# A minibinder against a HEPN AbiU2-like protein

The starting design is a 94-residue helical minibinder that rests mainly its first and third helices against the target, a HEPN AbiU2-like domain-containing protein from Erythrobacteraceae.

Starting design: SQALLNKLTWKFLKVYEKDVETGDYDKDRLAEIAFQMAAEARKLGQDRLLKFLIRLAWRIASVMSPDKRREVIERAYREFGDFIEENGLVPDDN

Target: MSEPTPQEDYEKRLRRFVVMVHGQEGLIAKLAIFREVVRHYRERGDGLWEISPPLYFFARAMQTDVLLALARILEEKQRSWGNLEKFLDFSAANSGRIVWKNGQFSEAVAFKHKSALATHSDIIASIRGRRDKVIAHLDRKYFFDPEAVEDDFPLADEAMIALANEIIKILHEHERGVSDSWSFHLAEFYQIGVDNMIRSLEDIARQKKRGA

Folding the sequences together gives this model.
Amino acid sequence: MSEPTPQEDYEKRLRRFVVMVHGQEGLIAKLAIFREVVRHYRERGDGLWEISPPLYFFARAMQTDVLLALARILEEKQRSWGNLEKFLDFSAANSGRIVWKNGQFSEAVAFKHKSALATHSDIIASIRGRRDKVIAHLDRKYFFDPEAVEDDFPLADEAMIALANEIIKILHEHERGVSDSWSFHLAEFYQIGVDNMIRSLEDIARQKKRGA
Amino acid sequence: SQALLNKLTWKFLKVYEKDVETGDYDKDRLAEIAFQMAAEARKLGQDRLLKFLIRLAWRIASVMSPDKRREVIERAYREFGDFIEENGLVPDDN
């Protein structure tokens, strides 16, 4: 059985990350749904709860799902084979044997992307901590003192979104470099769908209130 | 109708999912479905969706050959020109 060339291996790895991000259940879809529900919550406050109580729970579930998707992509190098940092290291180590159709790939591109991720190091640490100590396993400290979670693993929605956008940008640069065709950013498509759903529920609630 | 728009939306997402998995994007088919969705969105008065679908068509065209890109742009103006001009939805240059 022959081993793949570095170019073939690079393209296969990249494709897996593009699927994890752009696929039907990928990071972009999850993030778009989460952001749109949060936007409606901020606009309506407790009014959204009165329109449809499950929407609050869906927002919280989507927040966790986004967190875990990020944790998977950014898993520690020693813990998994399929993490973004290993992909960047692989691409740097093989830079002389990776060919881009659009622009020139070099070790500097990989280092630029690693540096961009490093600007989010605190948020990455918080995501990993929450995964390990609170979500996948509830550590004794956080079982008895749930308020300590935010102190030890601060995670603002905006910071999580910024990290997600960085990952999307990094992978897009690789995809556009290696190929003449690339994925389309469909976030707004999902956001419009969520917006339409919430407005429909609002209309139903308004009709019931008038009918009552 | 909304039912037809929902069916086209699902069709688009199914084609896109397969293309994302393979990396071989069927740009002609994706553009065609996007235009069919746009026609339904216009009938339903869903202007936000129509704006997005036109921008999506621009994104798809940007990775097509020059001849195909022109065809997509010409079709968009032929079918939605008044809406495009009213909303400033000028195609991006490649």

Binder helix 1 runs along the target stretch from Arg15 to Gln24, while helix 3 faces target Glu188 and Ile192. Both reach the target's hydrophobic Phe184, Leu186 and Phe189. Every structure and change in binding described here is predicted, not measured. Each variant is made from, and compared with, the current lead, the best design up to that point.

## Helix 1 and the surface around target Gln24 and Phe184

Is L13I/V20Y/Q46S a neutral change as far as predicted binding goes?

Prediction: No, it is strongly detrimental. Binder Leu13 packs against target Phe189, whereas Ile13 only grazes Leu186 and Tyr190. Binder Tyr20 keeps valine's backbone hydrogen bond to target Arg15 but loses Val19, and Ser46 gives up a faint contact with target Asn196. Binder Tyr25 also loses its hydrogen bonds to target Arg15 and Glu175. Poorer packing along helix 1 is a plausible cause, though no single mutation can be blamed.

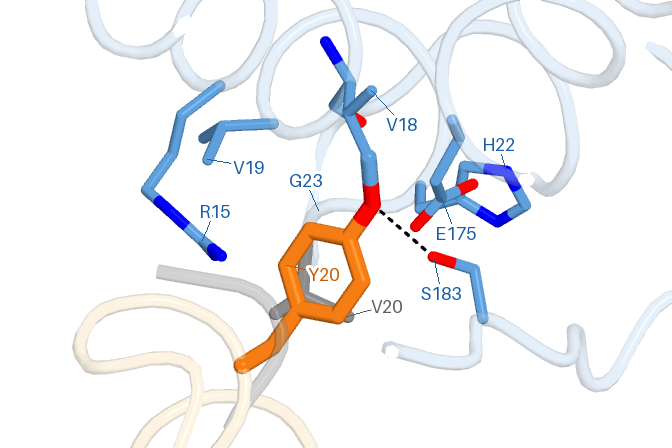
V20Y, with the old side chain gray, the new one orange and target residues, including Arg15, Val19 and His22, blue. Here and below, any dashes link polar atoms that lie close in one sampled model; some don't hold up in repeat predictions, and the text doesn't count them.

Is the Y16D/K27L variant expected to out-bind the current lead?

Prediction: No, it falls short. Binder Tyr16 lies against target Phe184 and Leu186 and hydrogen-bonds to the Phe184 backbone. The short, charged aspartate keeps only Leu186. Binder Leu27 reaches target Phe184 where lysine merely brushed Ser181, but that apparently does not compensate.

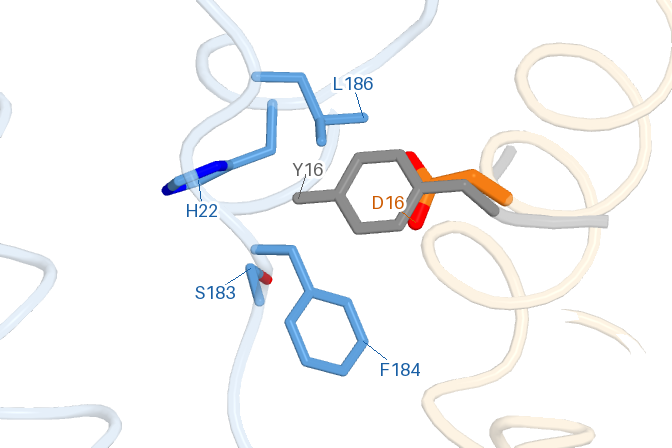
Y16D beside target His22, Ser183, Phe184 and Leu186.

Does E17F/R59T hurt modelled binding?

Prediction: No, it helps, and this variant becomes the current lead. Binder Phe17 covers target Gly23 and Gln24, as glutamate did, without the hydrogen bond to the Gln24 backbone. Glycine leaves its backbone exposed, which may suit a flat ring. Binder Thr59 trades arginine's hydrogen bond to the target His185 backbone for contact with Phe184. Either mutation, or both, could supply the gain.

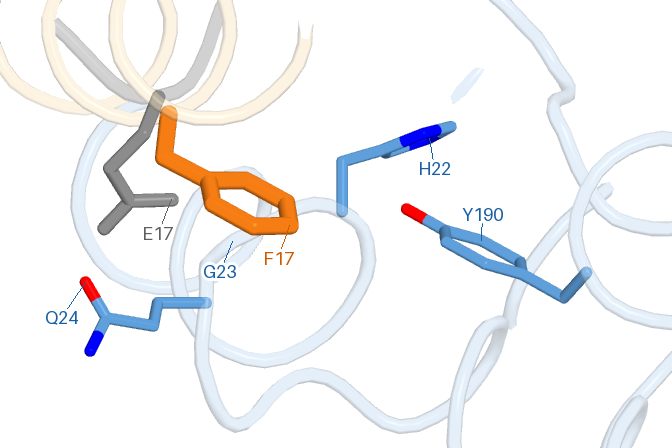
E17F beside target His22, Gly23, Gln24 and Tyr190.

Say F17L goes into the binder. Gain, loss, or no real change in predicted binding?

Prediction: Loss. Binder Leu17 still touches target Gly23 and Gln24, but binder Val20 loses target Val18, and binder Tyr25 loses its bonds to target Arg15 and Glu175. Hydrophobicity alone seems insufficient here, so the ring's breadth may matter.

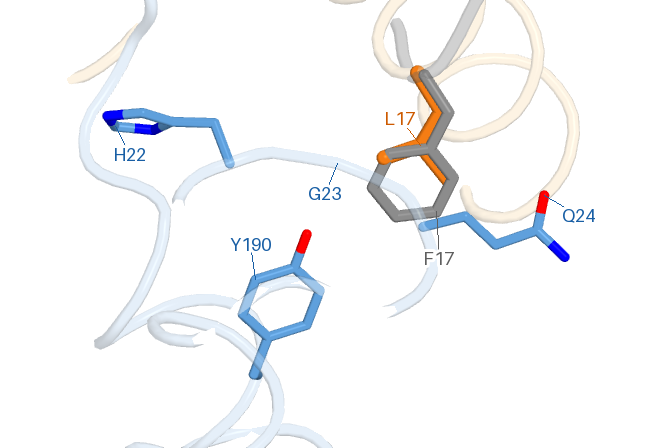
F17L near target Gly23 and Gln24.

Is Y16K/V20Y neutral for computed binding?

Prediction: No, it is very detrimental. Binder Lys16 retains contact with target Phe184 but loses Leu186 and tyrosine's hydrogen bond. Binder Tyr20 now bonds to the target Phe184 backbone and stays against His22, yet abandons valine's contacts with target Arg15, Val18 and Val19. Disturbing two neighbouring anchors at once may explain the size of the drop.

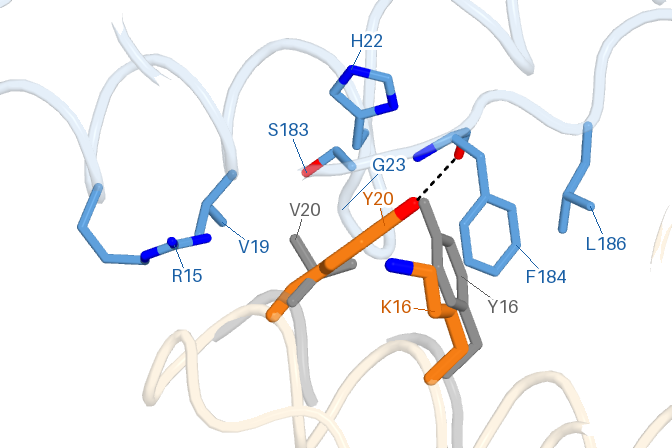
Y16K and V20Y among target Arg15, Val19, His22, Phe184 and Leu186.

Can the F17Q variant beat the current lead in predicted binding?

Prediction: No, it does worse. Binder Gln17 gains a hydrogen bond to the target Gln24 backbone but no longer covers Gly23, and the salt bridge from binder Glu21 to target Arg16 disappears. The ring's coverage appears to be worth more than the polar bond.

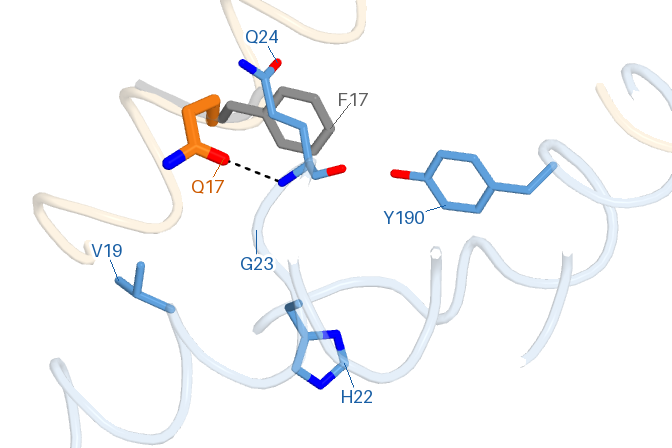
F17Q beside target Val19, Gly23 and Gln24.

## The contact faces of helices 3 and 1

Is R48L/R55Q predicted to hurt binding?

Prediction: Yes, it hurts. Binder Arg48 forms salt bridges with target Glu188 and Asp195 and leans on Ile192, while binder Arg55 also pairs with Glu188. Leucine only skims Ile192, and glutamine makes no lasting contact. This acidic patch seems to favor positive partners, even with target Arg39 nearby.

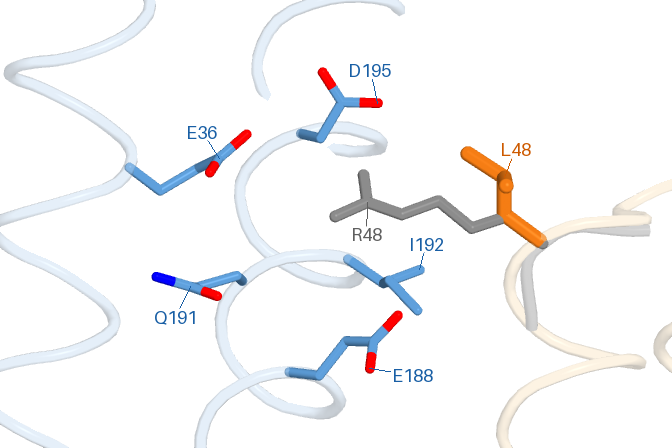
R48L facing target Glu188, Ile192 and Asp195.

Suppose the binder carries R48Y/I60L. Gain, loss, or no real change in modelled binding?

Prediction: Loss. Binder Tyr48 keeps target Ile192 and hydrogen-bonds to Glu188, but an uncharged ring cannot preserve the salt bridges. Binder Leu60 contacts target Trp182 in place of isoleucine's partner, Phe184, which binder Leu30 also leaves. Lost charge pairing and shifted packing could both contribute.

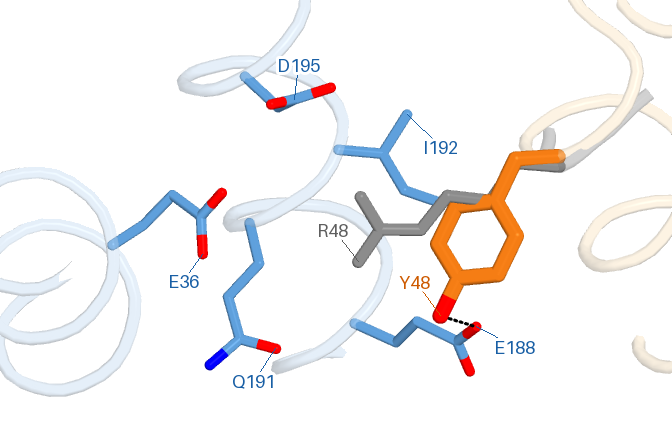
R48Y beside target Glu188, Ile192 and Asp195.

Is Y16T neutral as far as predicted binding goes?

Prediction: No, it is detrimental. Binder Thr16 scarcely reaches target Leu186 and loses both tyrosine's packing and its hydrogen bond at target Phe184. This mutation isolates the position, and it suggests that a long aromatic side chain tipped with a hydroxyl fits the site, consistent with the aspartate and lysine variants.

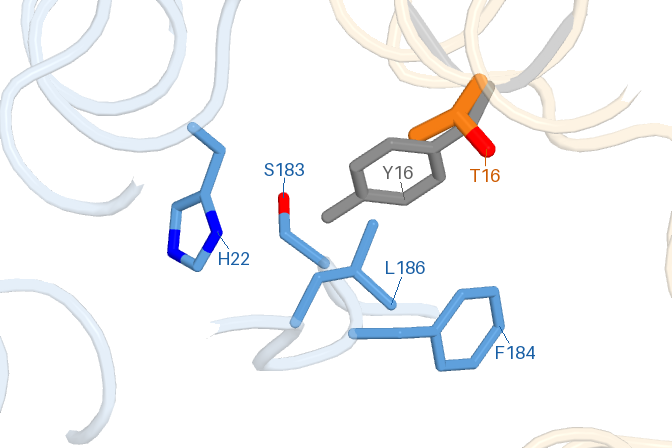
Y16T near target Phe184 and Leu186.

Is F17S/V20M/T59W expected to out-bind the current lead?

Prediction: No, it falls behind. Binder Ser17 replaces the ring's packing with a hydrogen bond to target Gln24. Binder Met20 adds target Gly23 to valine's contacts, and binder Trp59 adds target Trp182 to threonine's. Meanwhile, binder Tyr25 loses target Arg15, Glu175 and Ser183. The added bulk apparently fails to offset these losses.

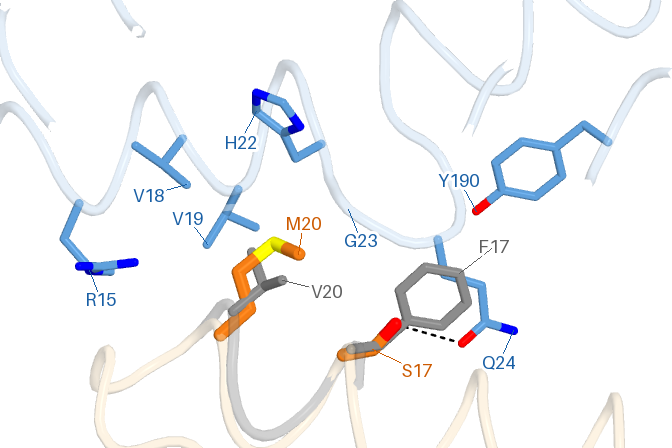
F17S and V20M along target Val18, Val19, His22, Gly23 and Gln24.

Does L49V weaken computed binding?

Prediction: Yes, it does. Binder Leu49 sits against target Phe189 and Ile192, while valine, one carbon shorter, only brushes Ile192. With no other contact lost, insufficient reach into this hydrophobic patch is the likely reason.

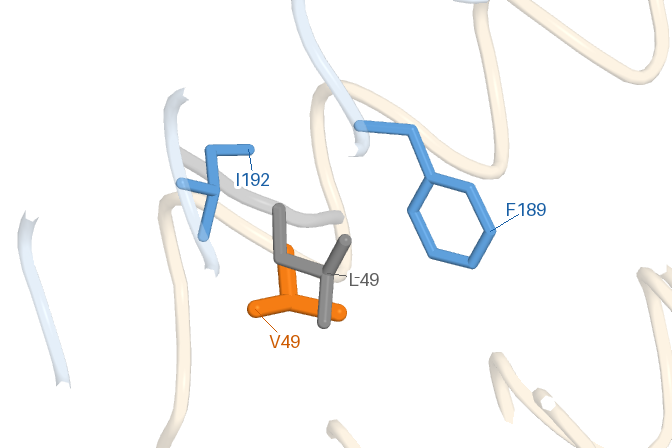
L49V opposite target Phe189 and Ile192.

Say V63Q is introduced. Gain, loss, or no real change in predicted binding?

Prediction: Gain, and the mutation joins the current lead. Binder Val63 rests against target Ser181 and Trp182. Glutamine stays against Trp182 and hydrogen-bonds to its backbone, while binder Lys27 gains a bond to target Ser181. A longer side chain ending in an amide probably suits the loop's available backbone groups.

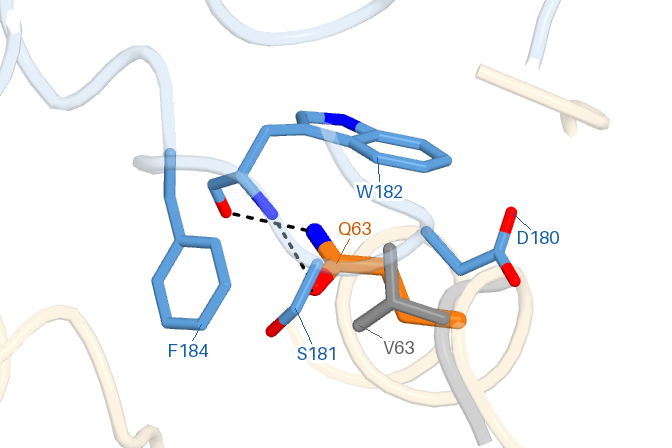
V63Q beside target Asp180, Ser181, Trp182 and Phe184.

## The interface rim and the face of helix 1

Is W58F/A76L a neutral change for modelled binding?

Prediction: Yes, about neutral, and it is not carried forward. Neither binder position holds a steady contact with the target, before or after. Binder Arg48 loses target Asp195 and binder Phe52 loses target Ile192, which suggests that those particular contacts are dispensable.

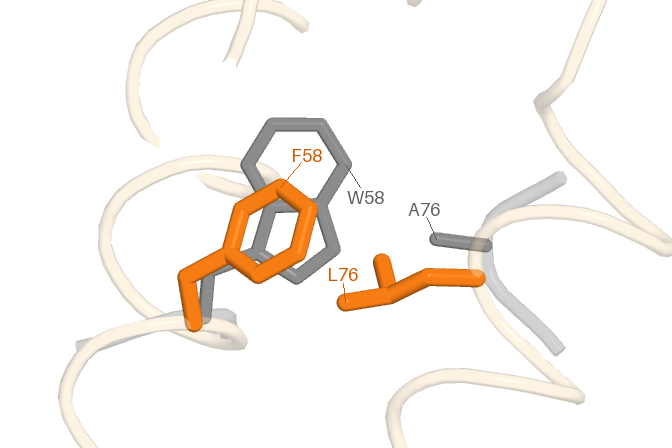
W58F and A76L, with no target residue close enough to be drawn.

Can Y25F outdo the current lead in predicted binding?

Prediction: No, it roughly ties, and tyrosine stays. Removing the hydroxyl from binder Tyr25 removes its hydrogen bond to target Arg15, but the ring adds target Ser181 and Phe184 to its contacts with Trp182 and Ser183. Either the bond contributes little or the broader packing makes up for it.

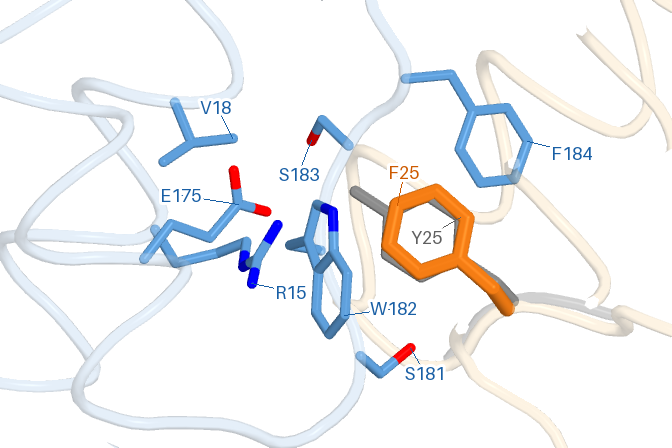
Y25F among target Arg15, Ser181, Trp182, Ser183 and Phe184.

Does T59N hurt computed binding?

Prediction: No, it is essentially unchanged, and threonine is kept. In the current lead, binder Thr59 no longer has a stable target contact, and asparagine only grazes target Phe184. Neither small polar residue seems to contribute much.

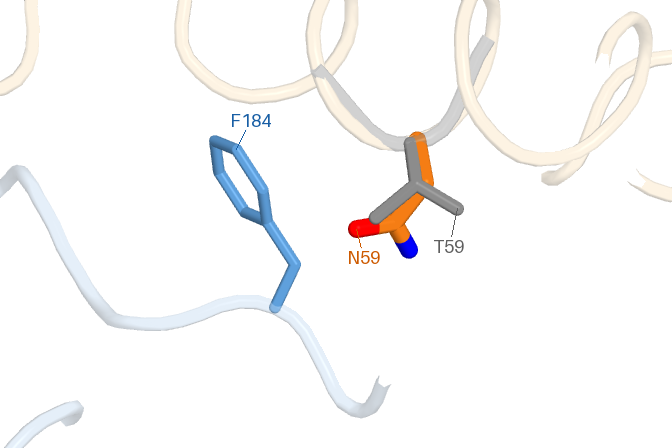
T59N near target Phe184.

Suppose T9S/K27H/M37L is built in. Gain, loss, or no real change in predicted binding?

Prediction: Gain, making this the current lead. Binder Ser9 keeps threonine's contact with target Phe189, binder His27 loses lysine's hydrogen bond to target Ser181, and binder Leu37 touches Phe189 more lightly than methionine. These local changes do not explain the improvement. It may come from resettling elsewhere, since binder Phe12, Leu13 and Gln63 gain contacts with target Leu186, Tyr190 and Ser181, respectively, although other contacts are lost.

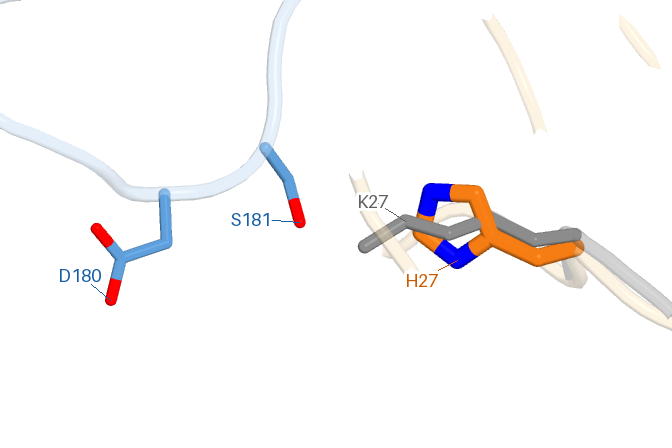
K27H beside target Asp180 and Ser181.

Is S9V/F17K neutral as far as modelled binding goes?

Prediction: No, it is strongly detrimental. Binder Val9 contacts target Phe189 as serine does. Binder Lys17 keeps target Gln24 but uncovers Gly23, and binder Val20 loses target Val19 and His22. Given the leucine and glutamine results, losing the ring is the likelier cause, though a share for Val9 cannot be excluded.

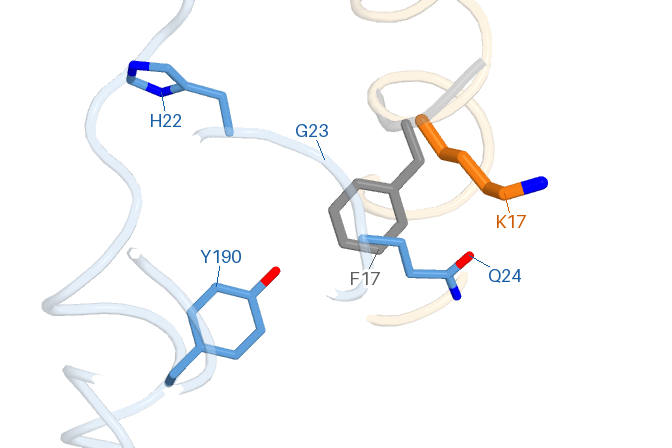
F17K beside target His22, Gly23, Gln24 and Tyr190.

## The whole interface

The best design overall carries T9S/E17F/K27H/M37L/R59T/V63Q. It is predicted to bind far better than the starting design, and its interface is modelled with confidence.

Final design: SQALLNKLSWKFLKVYFKDVETGDYDHDRLAEIAFQLAAEARKLGQDRLLKFLIRLAWTIASQMSPDKRREVIERAYREFGDFIEENGLVPDDN

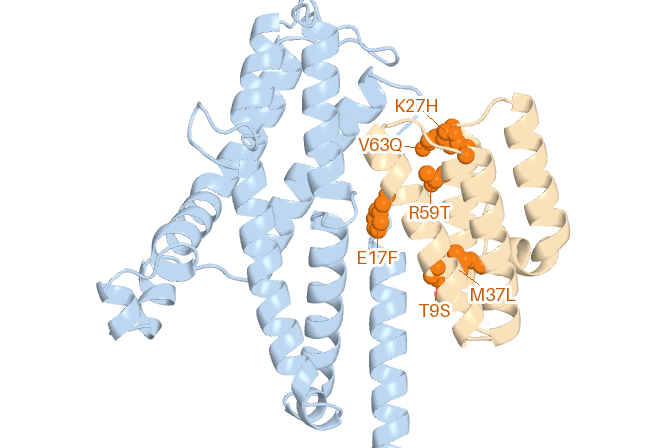
The final complex, with the target pale blue, the binder pale orange and the side chains that differ from the start as orange spheres.

On binder helix 1, the predictions favor Tyr16 packed against and hydrogen-bonded to target Phe184, and the flat ring of Phe17 over target Gly23 and Gln24. They lean toward binder Leu13 and a compact Val20, although replacements there appear only alongside other mutations. At binder position 25, tyrosine and phenylalanine serve about equally against the target's Trp182 loop.

On helix 3, they favor arginines at 48 and 55 facing target Glu188, leucine at 49 reaching target Phe189 and Ile192, and glutamine at 63 bonding to the target Trp182 backbone. Binder Ser9, His27 and Leu37 are supported only as a group.

The predictions argue against removing the binder's rings at 16 or 17, enlarging position 20, shortening position 49, or neutralizing the arginine pair. Here a new hydrogen bond appears most useful when the packing around it survives.